The target is PqqD, a pyrroloquinoline quinone biosynthesis peptide chaperone from Actinomycetes: MDSTDRPRLARHVRMTFCRTRQRHILQRPETVVVLNGSGADILALCDGRHTVAEIVAELGARYGTVPGDEVRRFLTRLVARRCVELTHG

The starting antibody Fv is: VH: EVHLQQSGPELVKPGASVKMSCKTSGYTSTIQYIHWMKQSHGKSLEWIGGINMNRGTATYNQKFKVRATLTVGRSSSTAYMDLRSLTSEDSAVYYCVRNVVKGNRPFNVWGAGTTVTVSS VL: DIVLTQSPGSLTVSLGQRATISCRASESLDEDVINLMHWYQQKPGQSPKLLIYRVSNLAFGIPARFNGSGSGTDFALTINPVEADDVATYFCQQGEFTHSTFGGGTKLEIK

This is the structural model for those sequences.
Amino acid sequence: MDSTDRPRLARHVRMTFCRTRQRHILQRPETVVVLNGSGADILALCDGRHTVAEIVAELGARYGTVPGDEVRRFLTRLVARRCVELTHG
Amino acid sequence: EVHLQQSGPELVKPGASVKMSCKTSGYTSTIQYIHWMKQSHGKSLEWIGGINMNRGTATYNQKFKVRATLTVGRSSSTAYMDLRSLTSEDSAVYYCVRNVVKGNRPFNVWGAGTTVTVSS
Amino acid sequence: DIVLTQSPGSLTVSLGQRATISCRASESLDEDVINLMHWYQQKPGQSPKLLIYRVSNLAFGIPARFNGSGSGTDFALTINPVEADDVATYFCQQGEFTHSTFGGGTKLEIK
Repeated sequence: MDSTDRPRLARHVRMTFCRTRQRHILQRPETVVVLNGSGADILALCDGRHTVAEIVAELGARYGTVPGDEVRRFLTRLVARRCVELTHG
Repeated sequence: EVHLQQSGPELVKPGASVKMSCKTSGYTSTIQYIHWMKQSHGKSLEWIGGINMNRGTATYNQKFKVRATLTVGRSSSTAYMDLRSLTSEDSAVYYCVRNVVKGNRPFNVWGAGTTVTVSS
Repeated sequence: DIVLTQSPGSLTVSLGQRATISCRASESLDEDVINLMHWYQQKPGQSPKLLIYRVSNLAFGIPARFNGSGSGTDFALTINPVEADDVATYFCQQGEFTHSTFGGGTKLEIK
């Protein structure tokens, strides 16, 4: 995954807040992926307009430091699970 | 050096609103993000929300989203938090916090806190 | 929400001894790549101060006698040796502020 890629939620995926679970979830046609707070924060920045580098910079402003490799690994797993799509930059 | 100066204590009645401020100072050309935290007496901390000072965009803890509004003052480098419909459970110290990097490690800069007392 | 349970609620130790503070999470934190355990110190009348970030890393300016450890649901802060300046309340936190939760605190006193 390149720092210039522009991630976004896949077309059949929605992020919503589940009041029963008290967590953000990704809703897919037949399954649900439960997110923790950091996963929800990363995906809130995945609008197809931010590059991976820009996402890491915003998170760094919020948290002081951010493990850029961990963010890329998280997004790579979600691409593999067809929850996130990339547009090249 | 980054400094956060918070507004003074507030004594209010139930049902009222309060608006508190957090003025940032110190040089920076980077994105500024301010977190707001609640600490009730004898209890732990709760994250209320945070705001990007450059864009004015806010993210909220769902527990507080209905009653809290985060804003920024244009030109004054000041973040604001408006809390509405106060009850005695809102009596607490409210902190603003900014994360920076110092020596390649995270470093928190905290305001001194704004004490809110809700009494009948 | 993830509930963090600290133990003990208060702890009294002698100068130079070892202090250990526990934090137990209601859910395993191993699933989150970013949302890890942090530790704060708060002295009376002061704002909290970050000690340990992401389980075991010392924050800026924190002496090596502070040590963080743990995984899954069980985490600990160890102070060894305890010094007079360490009289404070200590909080664990899961998360990076956003959607984070905090433990109830452990008060450290020196006899």

The site spans the target's helices around Ser38 and Arg62 and their neighbouring loops. VH lies against target Glu58 to Tyr63, while VL reaches Arg23, Asn36, Ser38, Asp41, Tyr63 and Thr65. Numbering is sequential along each chain, and residues without a VH or VL label belong to the target. All structures and effects on binding are computed, not measured. Each mutant is built on the reference, the best design so far.

VH p.Asn99Gln + VL p.Val33Gln is inferior by the score. VH Asn99 hydrogen-bonds to the Arg62 backbone and rests against Arg62 and Tyr63, while VL Val33 only grazes Glu70. The mutant has no reliable placement. Glutamine's extra carbon may carry the VH amide past its partner.

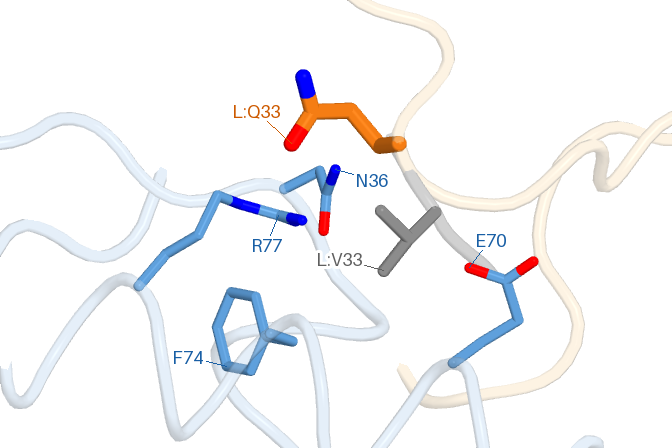
VL p.Val33Gln, overlaid on the reference pose near Asn36, Glu70, Phe74 and Arg77, with the old side chain gray, the new one orange and target residues blue. In every panel, a dashed line is a polar contact in that particular model; the text follows the consensus of the predictions, so the two can differ.

VH p.Tyr33Glu + VL p.Ile34Leu + VL p.Arg54Tyr scores below the reference, and its docking is uncertain. In the reference, VH Tyr33 covers Ala61 and Arg62, VL Ile34 touches Ser38, and VL Arg54 hydrogen-bonds to Thr65. Trading a broad ring for a carboxylate near Glu58 could be costly.

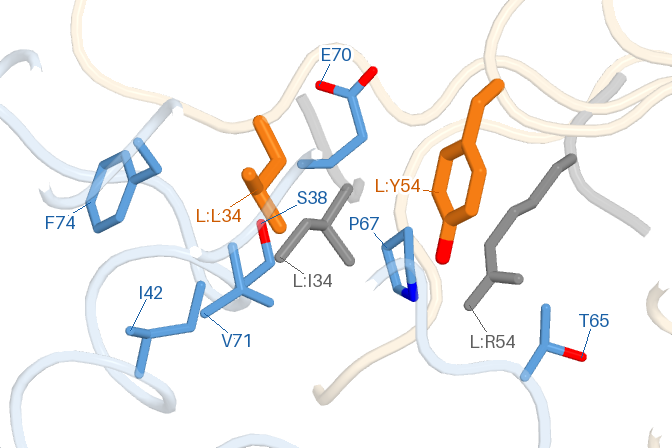
VL p.Ile34Leu and VL p.Arg54Tyr, with Ser38, Thr65, Pro67 and Glu70.

With VL p.Asp32Ser + VL p.Asn35His, the score is inferior. VL Asp32 lies against Asn36 and hydrogen-bonds to Ser38, and VL Asn35 skims Gly37 and Ser38. Serine may be too short or histidine too bulky, but the model is too uncertain to say.

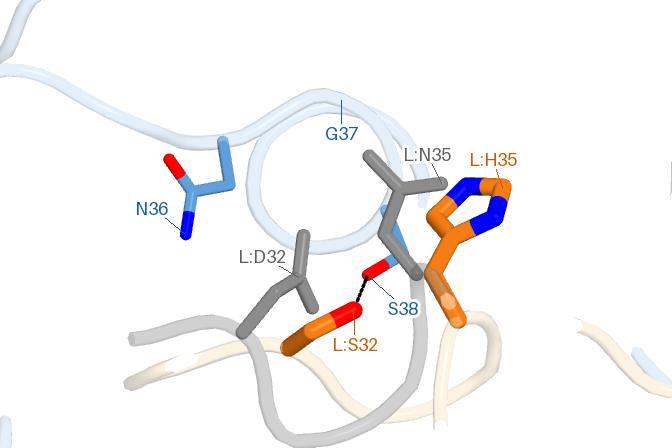
VL p.Asp32Ser and VL p.Asn35His beside Asn36, Gly37 and Ser38.

VL p.Glu27Trp + VL p.Arg54Tyr + VL p.Glu96Gln scores about level with the reference. Tryptophan replaces a salt bridge to Arg23 with packing on the same residue. Tyrosine bonds to the Thr65 backbone and adds contact with Pro67, while glutamine loosens the contact with Tyr63. Gains and losses may cancel, and the reference stays.

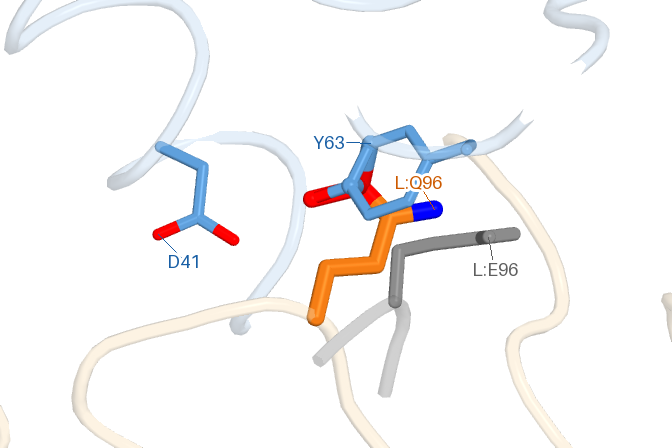
VL p.Glu96Gln near Asp41 and Tyr63, with the old binder overlaid on the new pose.

VH p.Pro106Gly + VL p.Thr98Ser leaves the score essentially unchanged and is not kept. VH position 106 brushes Thr65 either way. The serine gives up threonine's hydrogen bond to Asp41 and leans on Tyr63, while VH Tyr33 gains a bond to Arg62, perhaps in compensation.

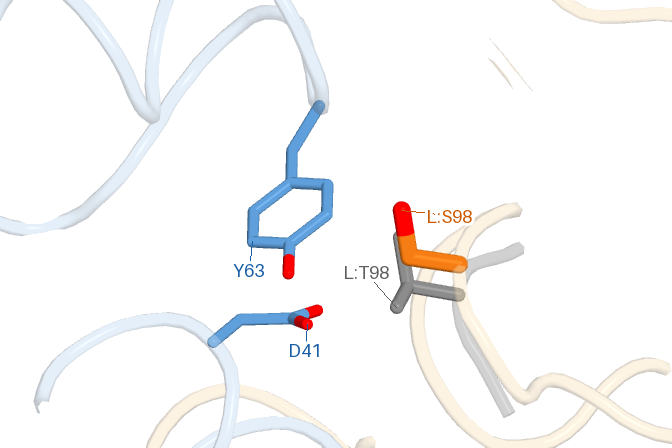
VL p.Thr98Ser with Asp41 and Tyr63.

VH p.Ile31Val + VL p.Ile34Val is roughly equivalent by the score. Both valines preserve the old packing, on Ala61 and Ser38 respectively, and add Ala57 and Glu70. Shortening these hydrophobic side chains seems tolerated but earns no place in the reference.

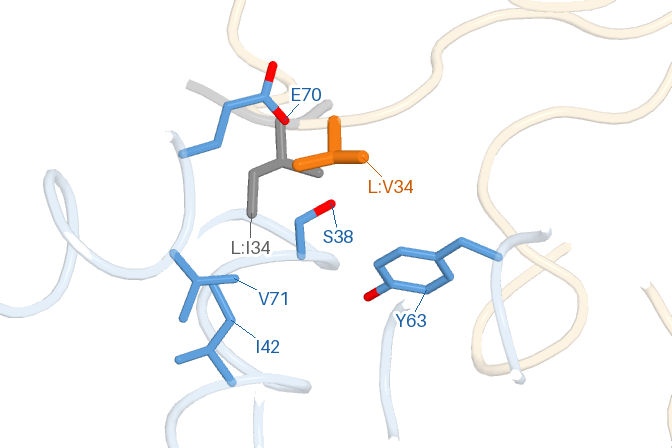
VL p.Ile34Val among Ser38, Ile42, Tyr63, Glu70 and Val71.

VH p.Thr59Gly + VH p.Asn99Asp + VH p.Pro106Ile is far inferior by the score and finds no dependable orientation. VH Thr59 and VH Pro106 make only glancing contacts, with Arg62 and Thr65. Aspartate is the likelier problem, since it cannot donate a hydrogen bond to a backbone carbonyl as asparagine can.

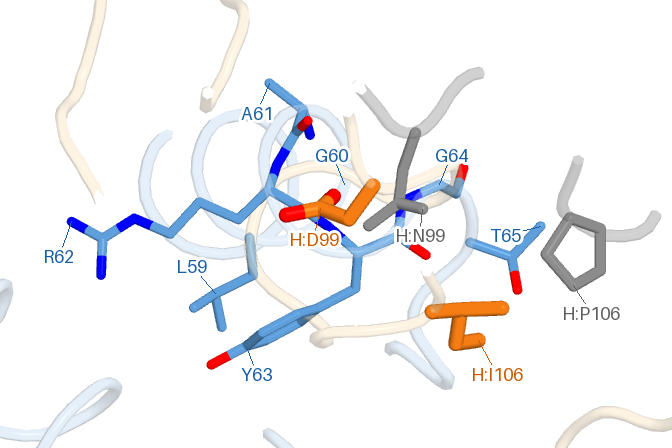
VH p.Asn99Asp and VH p.Pro106Ile, overlaid on the reference pose near Arg62, Tyr63 and Thr65.

The score for VH p.Tyr33Gln + VH p.Asn52Leu + VH p.Asn99Gln is greatly inferior. Leucine cannot reproduce the hydrogen bond from VH Asn52 to Glu58, and both residues packed against Arg62 change as well. Disturbing these neighbouring contacts together may explain why the complex is poorly defined.

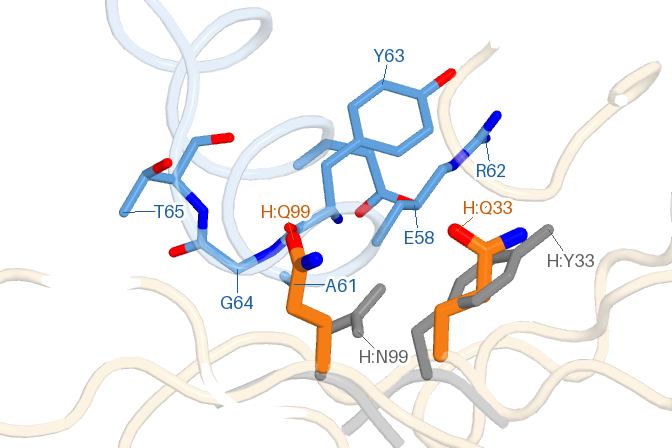
VH p.Asn99Gln and VH p.Tyr33Gln, overlaid on the reference pose near Glu58, Ala61, Arg62 and Tyr63.

VH p.Tyr33Lys + VH p.Arg105Lys + VH p.Pro106Ser comes out inferior, with no trustworthy pose. VH Arg105 has no stable target contact and VH Pro106 very little. That points toward the ring lost from Ala61 and Arg62, although a change in CDR-H3 shape could contribute.

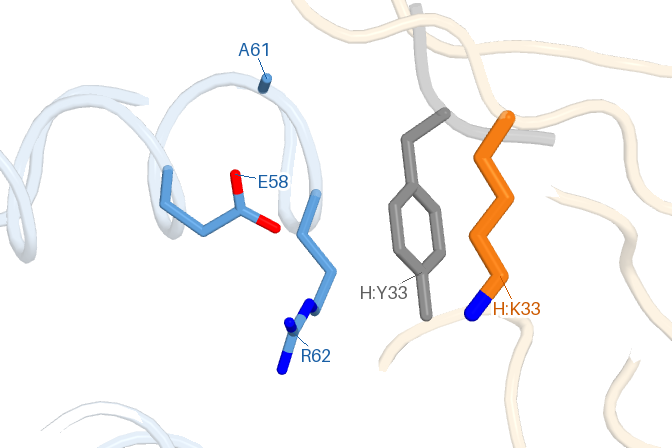
VH p.Tyr33Lys beside Glu58, Ala61 and Arg62.

For VH p.Tyr33Asp + VH p.Asn99Asp + VL p.Thr98Ser, the score is much inferior and the binding mode unresolved. The serine appeared earlier in a neutral mutant, so suspicion falls on the aspartates. They replace packing and hydrogen bonding around Arg62 with charges that would be costly to bury.

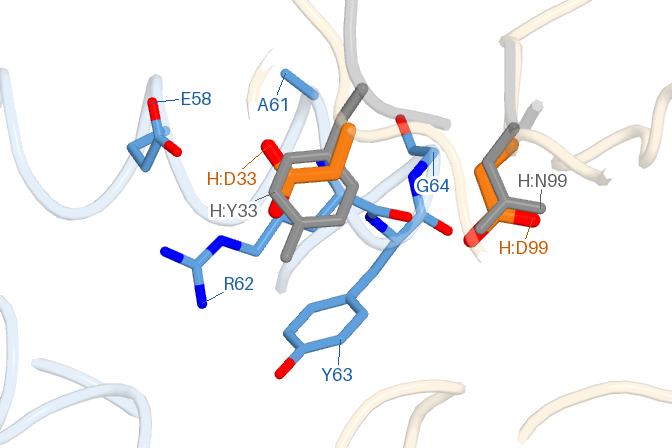
VH p.Asn99Asp and VH p.Tyr33Asp, overlaid on the reference pose near Ala61, Arg62 and Tyr63.

VH p.Tyr33Asn + VL p.Thr98Asn + VL p.His99Lys is inferior to the reference. It alters the ring over Ala61 and Arg62, the hydrogen bond to Asp41 and a faint contact with His24. No clear arrangement emerges, but a small amide probably cannot cover what tyrosine does.

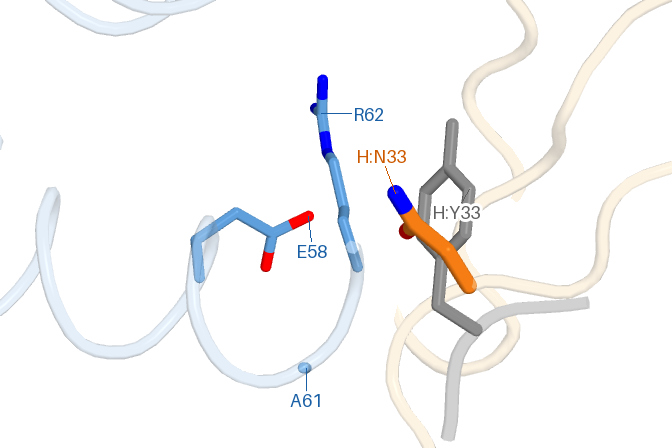
VH p.Tyr33Asn, overlaid on the reference pose near Glu58, Ala61 and Arg62.

By the score, VH p.Tyr33Arg + VL p.Asn35Gln is inferior, and its position on the target is doubtful. VL Asn35 is marginal at Gly37 and Ser38. The weightier change is plausibly arginine, which brings like charge toward Arg62 in place of an aromatic face.

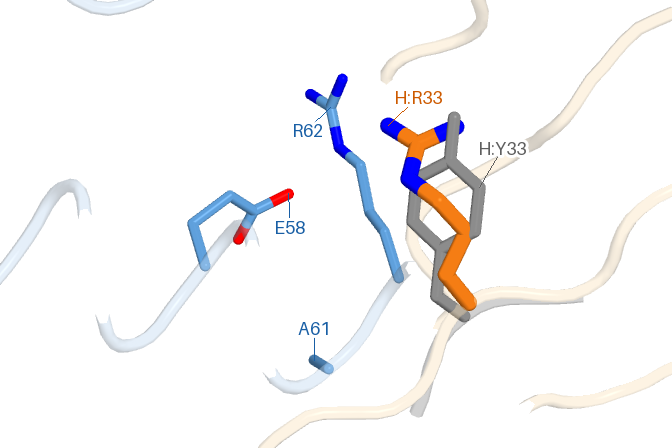
VH p.Tyr33Arg, overlaid on the reference pose near Glu58, Ala61 and Arg62.

VH p.Asn99Gly + VL p.Val33Leu gives an inferior score, without a credible docking. Glycine removes the side chain that meets Arg62 and Tyr63. Whether leucine improves on valine's light touch at Glu70 cannot be separated from that loss.

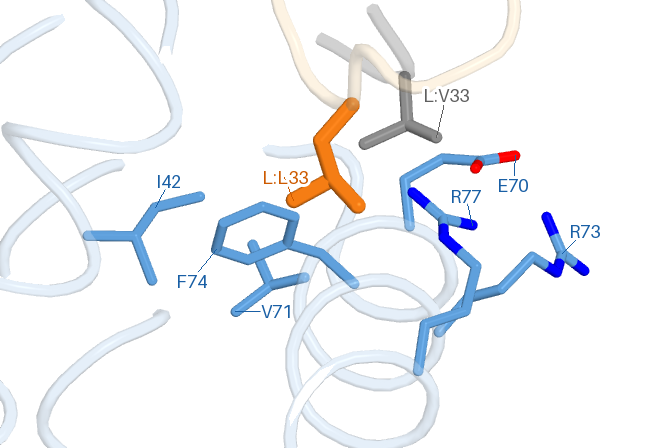
VL p.Val33Leu among Ile42, Glu70, Val71 and Phe74.

VH p.Tyr33Arg + VL p.Arg54Lys proves far inferior, with an ill-defined interface. Besides losing the ring over Ala61 and Arg62, it shortens the side chain that bonds to Thr65. Weakening both chains' contacts could explain the size of the drop.

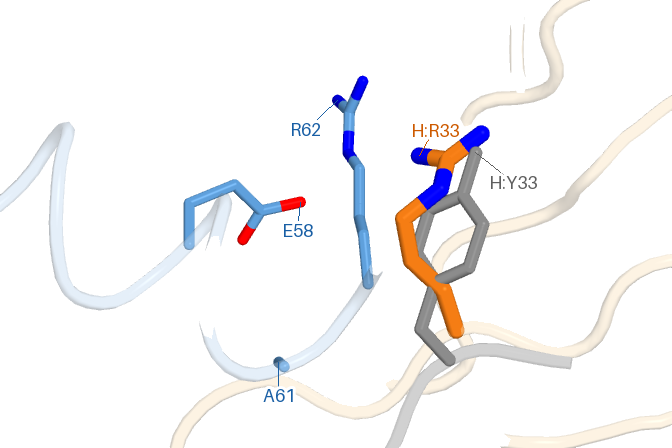
VH p.Tyr33Arg, overlaid on the reference pose beside Glu58, Ala61 and Arg62.

VL p.Val33Pro + VL p.Ile34Met is superior by the score and becomes the reference. Where valine grazed Glu70, proline packs against Glu70, Val71 and Phe74. Methionine keeps Ser38 and extends to Ile42 and Pro67. The pose shifts: VH Tyr33 gains a bond to the Arg62 backbone and contacts with Tyr63 and Gly64, while VH His35 and VH Asn99 lose their bonds to that backbone and VH Asn52 loses Glu58. Broader hydrophobic packing by the pair apparently outweighs these losses.

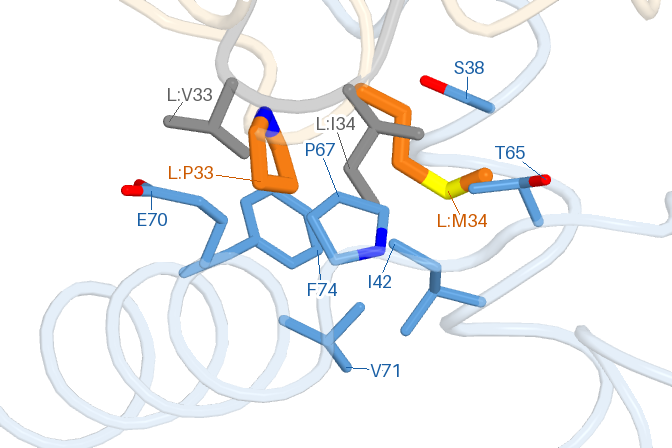
VL p.Ile34Met and VL p.Val33Pro, with Ser38, Ile42, Pro67, Glu70, Val71 and Phe74.

VL p.Asp32Leu + VL p.Leu36Trp + VL p.Arg54Lys is far superior by the score and is carried forward. Leucine trades aspartate's hydrogen bonds to Asn36 and Ser38 for packing across Leu35 and Asn36. Tryptophan retains the packing on Glu70 and adds a hydrogen bond, presumably through its indole NH. Lysine loses arginine's contact with Pro67 and holds no other.

The backbones of VL Glu31 and VL Pro33 now bond to Arg77 and Asn36 respectively. VL Pro33 also gains Ser38, although VL Met34 leaves Ile42. A better-seated CDR-L1 is a plausible explanation, but no single mutation can take the credit.

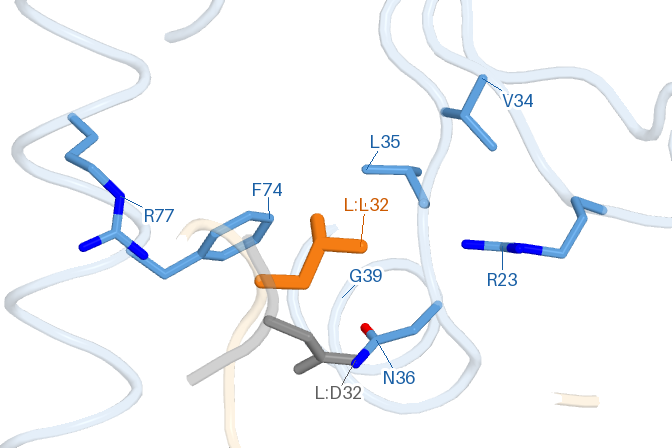
VL p.Asp32Leu near Val34, Leu35, Asn36, Phe74 and Arg77.

VL p.Leu32Trp + VL p.Met34Asn + VL p.Trp36Glu scores far below the new reference. The tryptophan sits on Phe74 and Arg77 instead of Leu35 and Asn36. Asparagine only skims Ser38 and Glu70, where methionine packed on both as well as Tyr63 and Pro67. Glutamate makes no lasting contact, perhaps because Glu70 repels it. The pose moves, and VH His35 loses its bond to the Tyr63 backbone, VL Pro33 loses Ile42, and VL His99 loses Ser38.

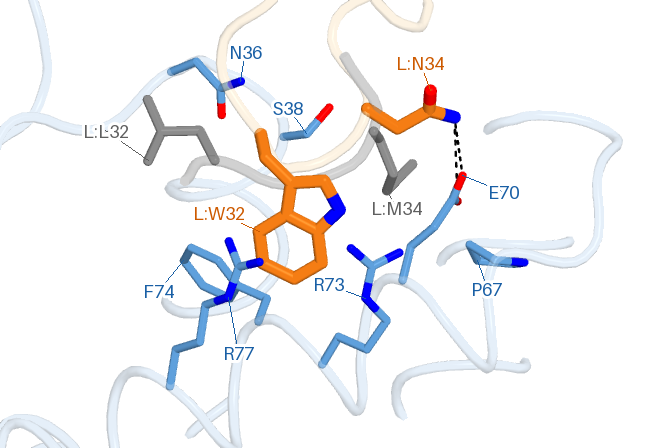
VL p.Leu32Trp and VL p.Met34Asn, with Asn36, Ser38, Pro67, Glu70, Phe74 and Arg77.

The best design keeps VH unchanged and carries VL p.Asp32Leu + p.Val33Pro + p.Ile34Met + p.Leu36Trp + p.Arg54Lys. It is far superior to the start by the score, with a confidently predicted interface: VH: EVHLQQSGPELVKPGASVKMSCKTSGYTSTIQYIHWMKQSHGKSLEWIGGINMNRGTATYNQKFKVRATLTVGRSSSTAYMDLRSLTSEDSAVYYCVRNVVKGNRPFNVWGAGTTVTVSS VL: DIVLTQSPGSLTVSLGQRATISCRASESLDELPMNWMHWYQQKPGQSPKLLIYKVSNLAFGIPARFNGSGSGTDFALTINPVEADDVATYFCQQGEFTHSTFGGGTKLEIK

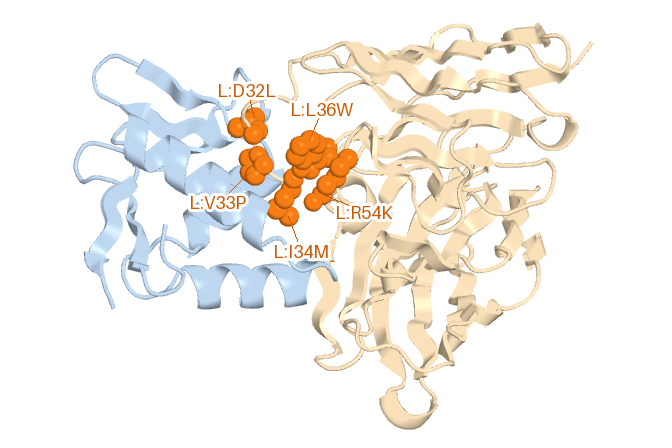
The final complex, with the target pale blue, the binder pale orange and side chains that differ from the start as orange spheres.

The predictions favor a largely hydrophobic CDR-L1. VL Leu32 covers Leu35 and Asn36, compact VL Pro33 meets Ser38, Gly39, Ile42 and Phe74, and flexible VL Met34 spans Ser38, Tyr63, Pro67 and Glu70. VL Trp36 offers Glu70 both a ring and a hydrogen-bond donor. Polar contacts complete the modelled interface: VL Glu27 with Arg23, VL His99 with Asp41, VH Arg55 with Glu58, and VH Asn52 and VH His35 with the backbones of Ala61 and Tyr63.

The predictions also favor keeping aromatic VH Tyr33 over Arg62 to Gly64, and small, neutral VH Asn99, which ends up against Thr65. Every mutant altering either is inferior, though neither is ever changed alone. They argue against polar or charged replacements for that tyrosine, an acid at VH 99, and the combination of a bulky VL 32, a short polar VL 34 and an acidic VL 36 near Glu70.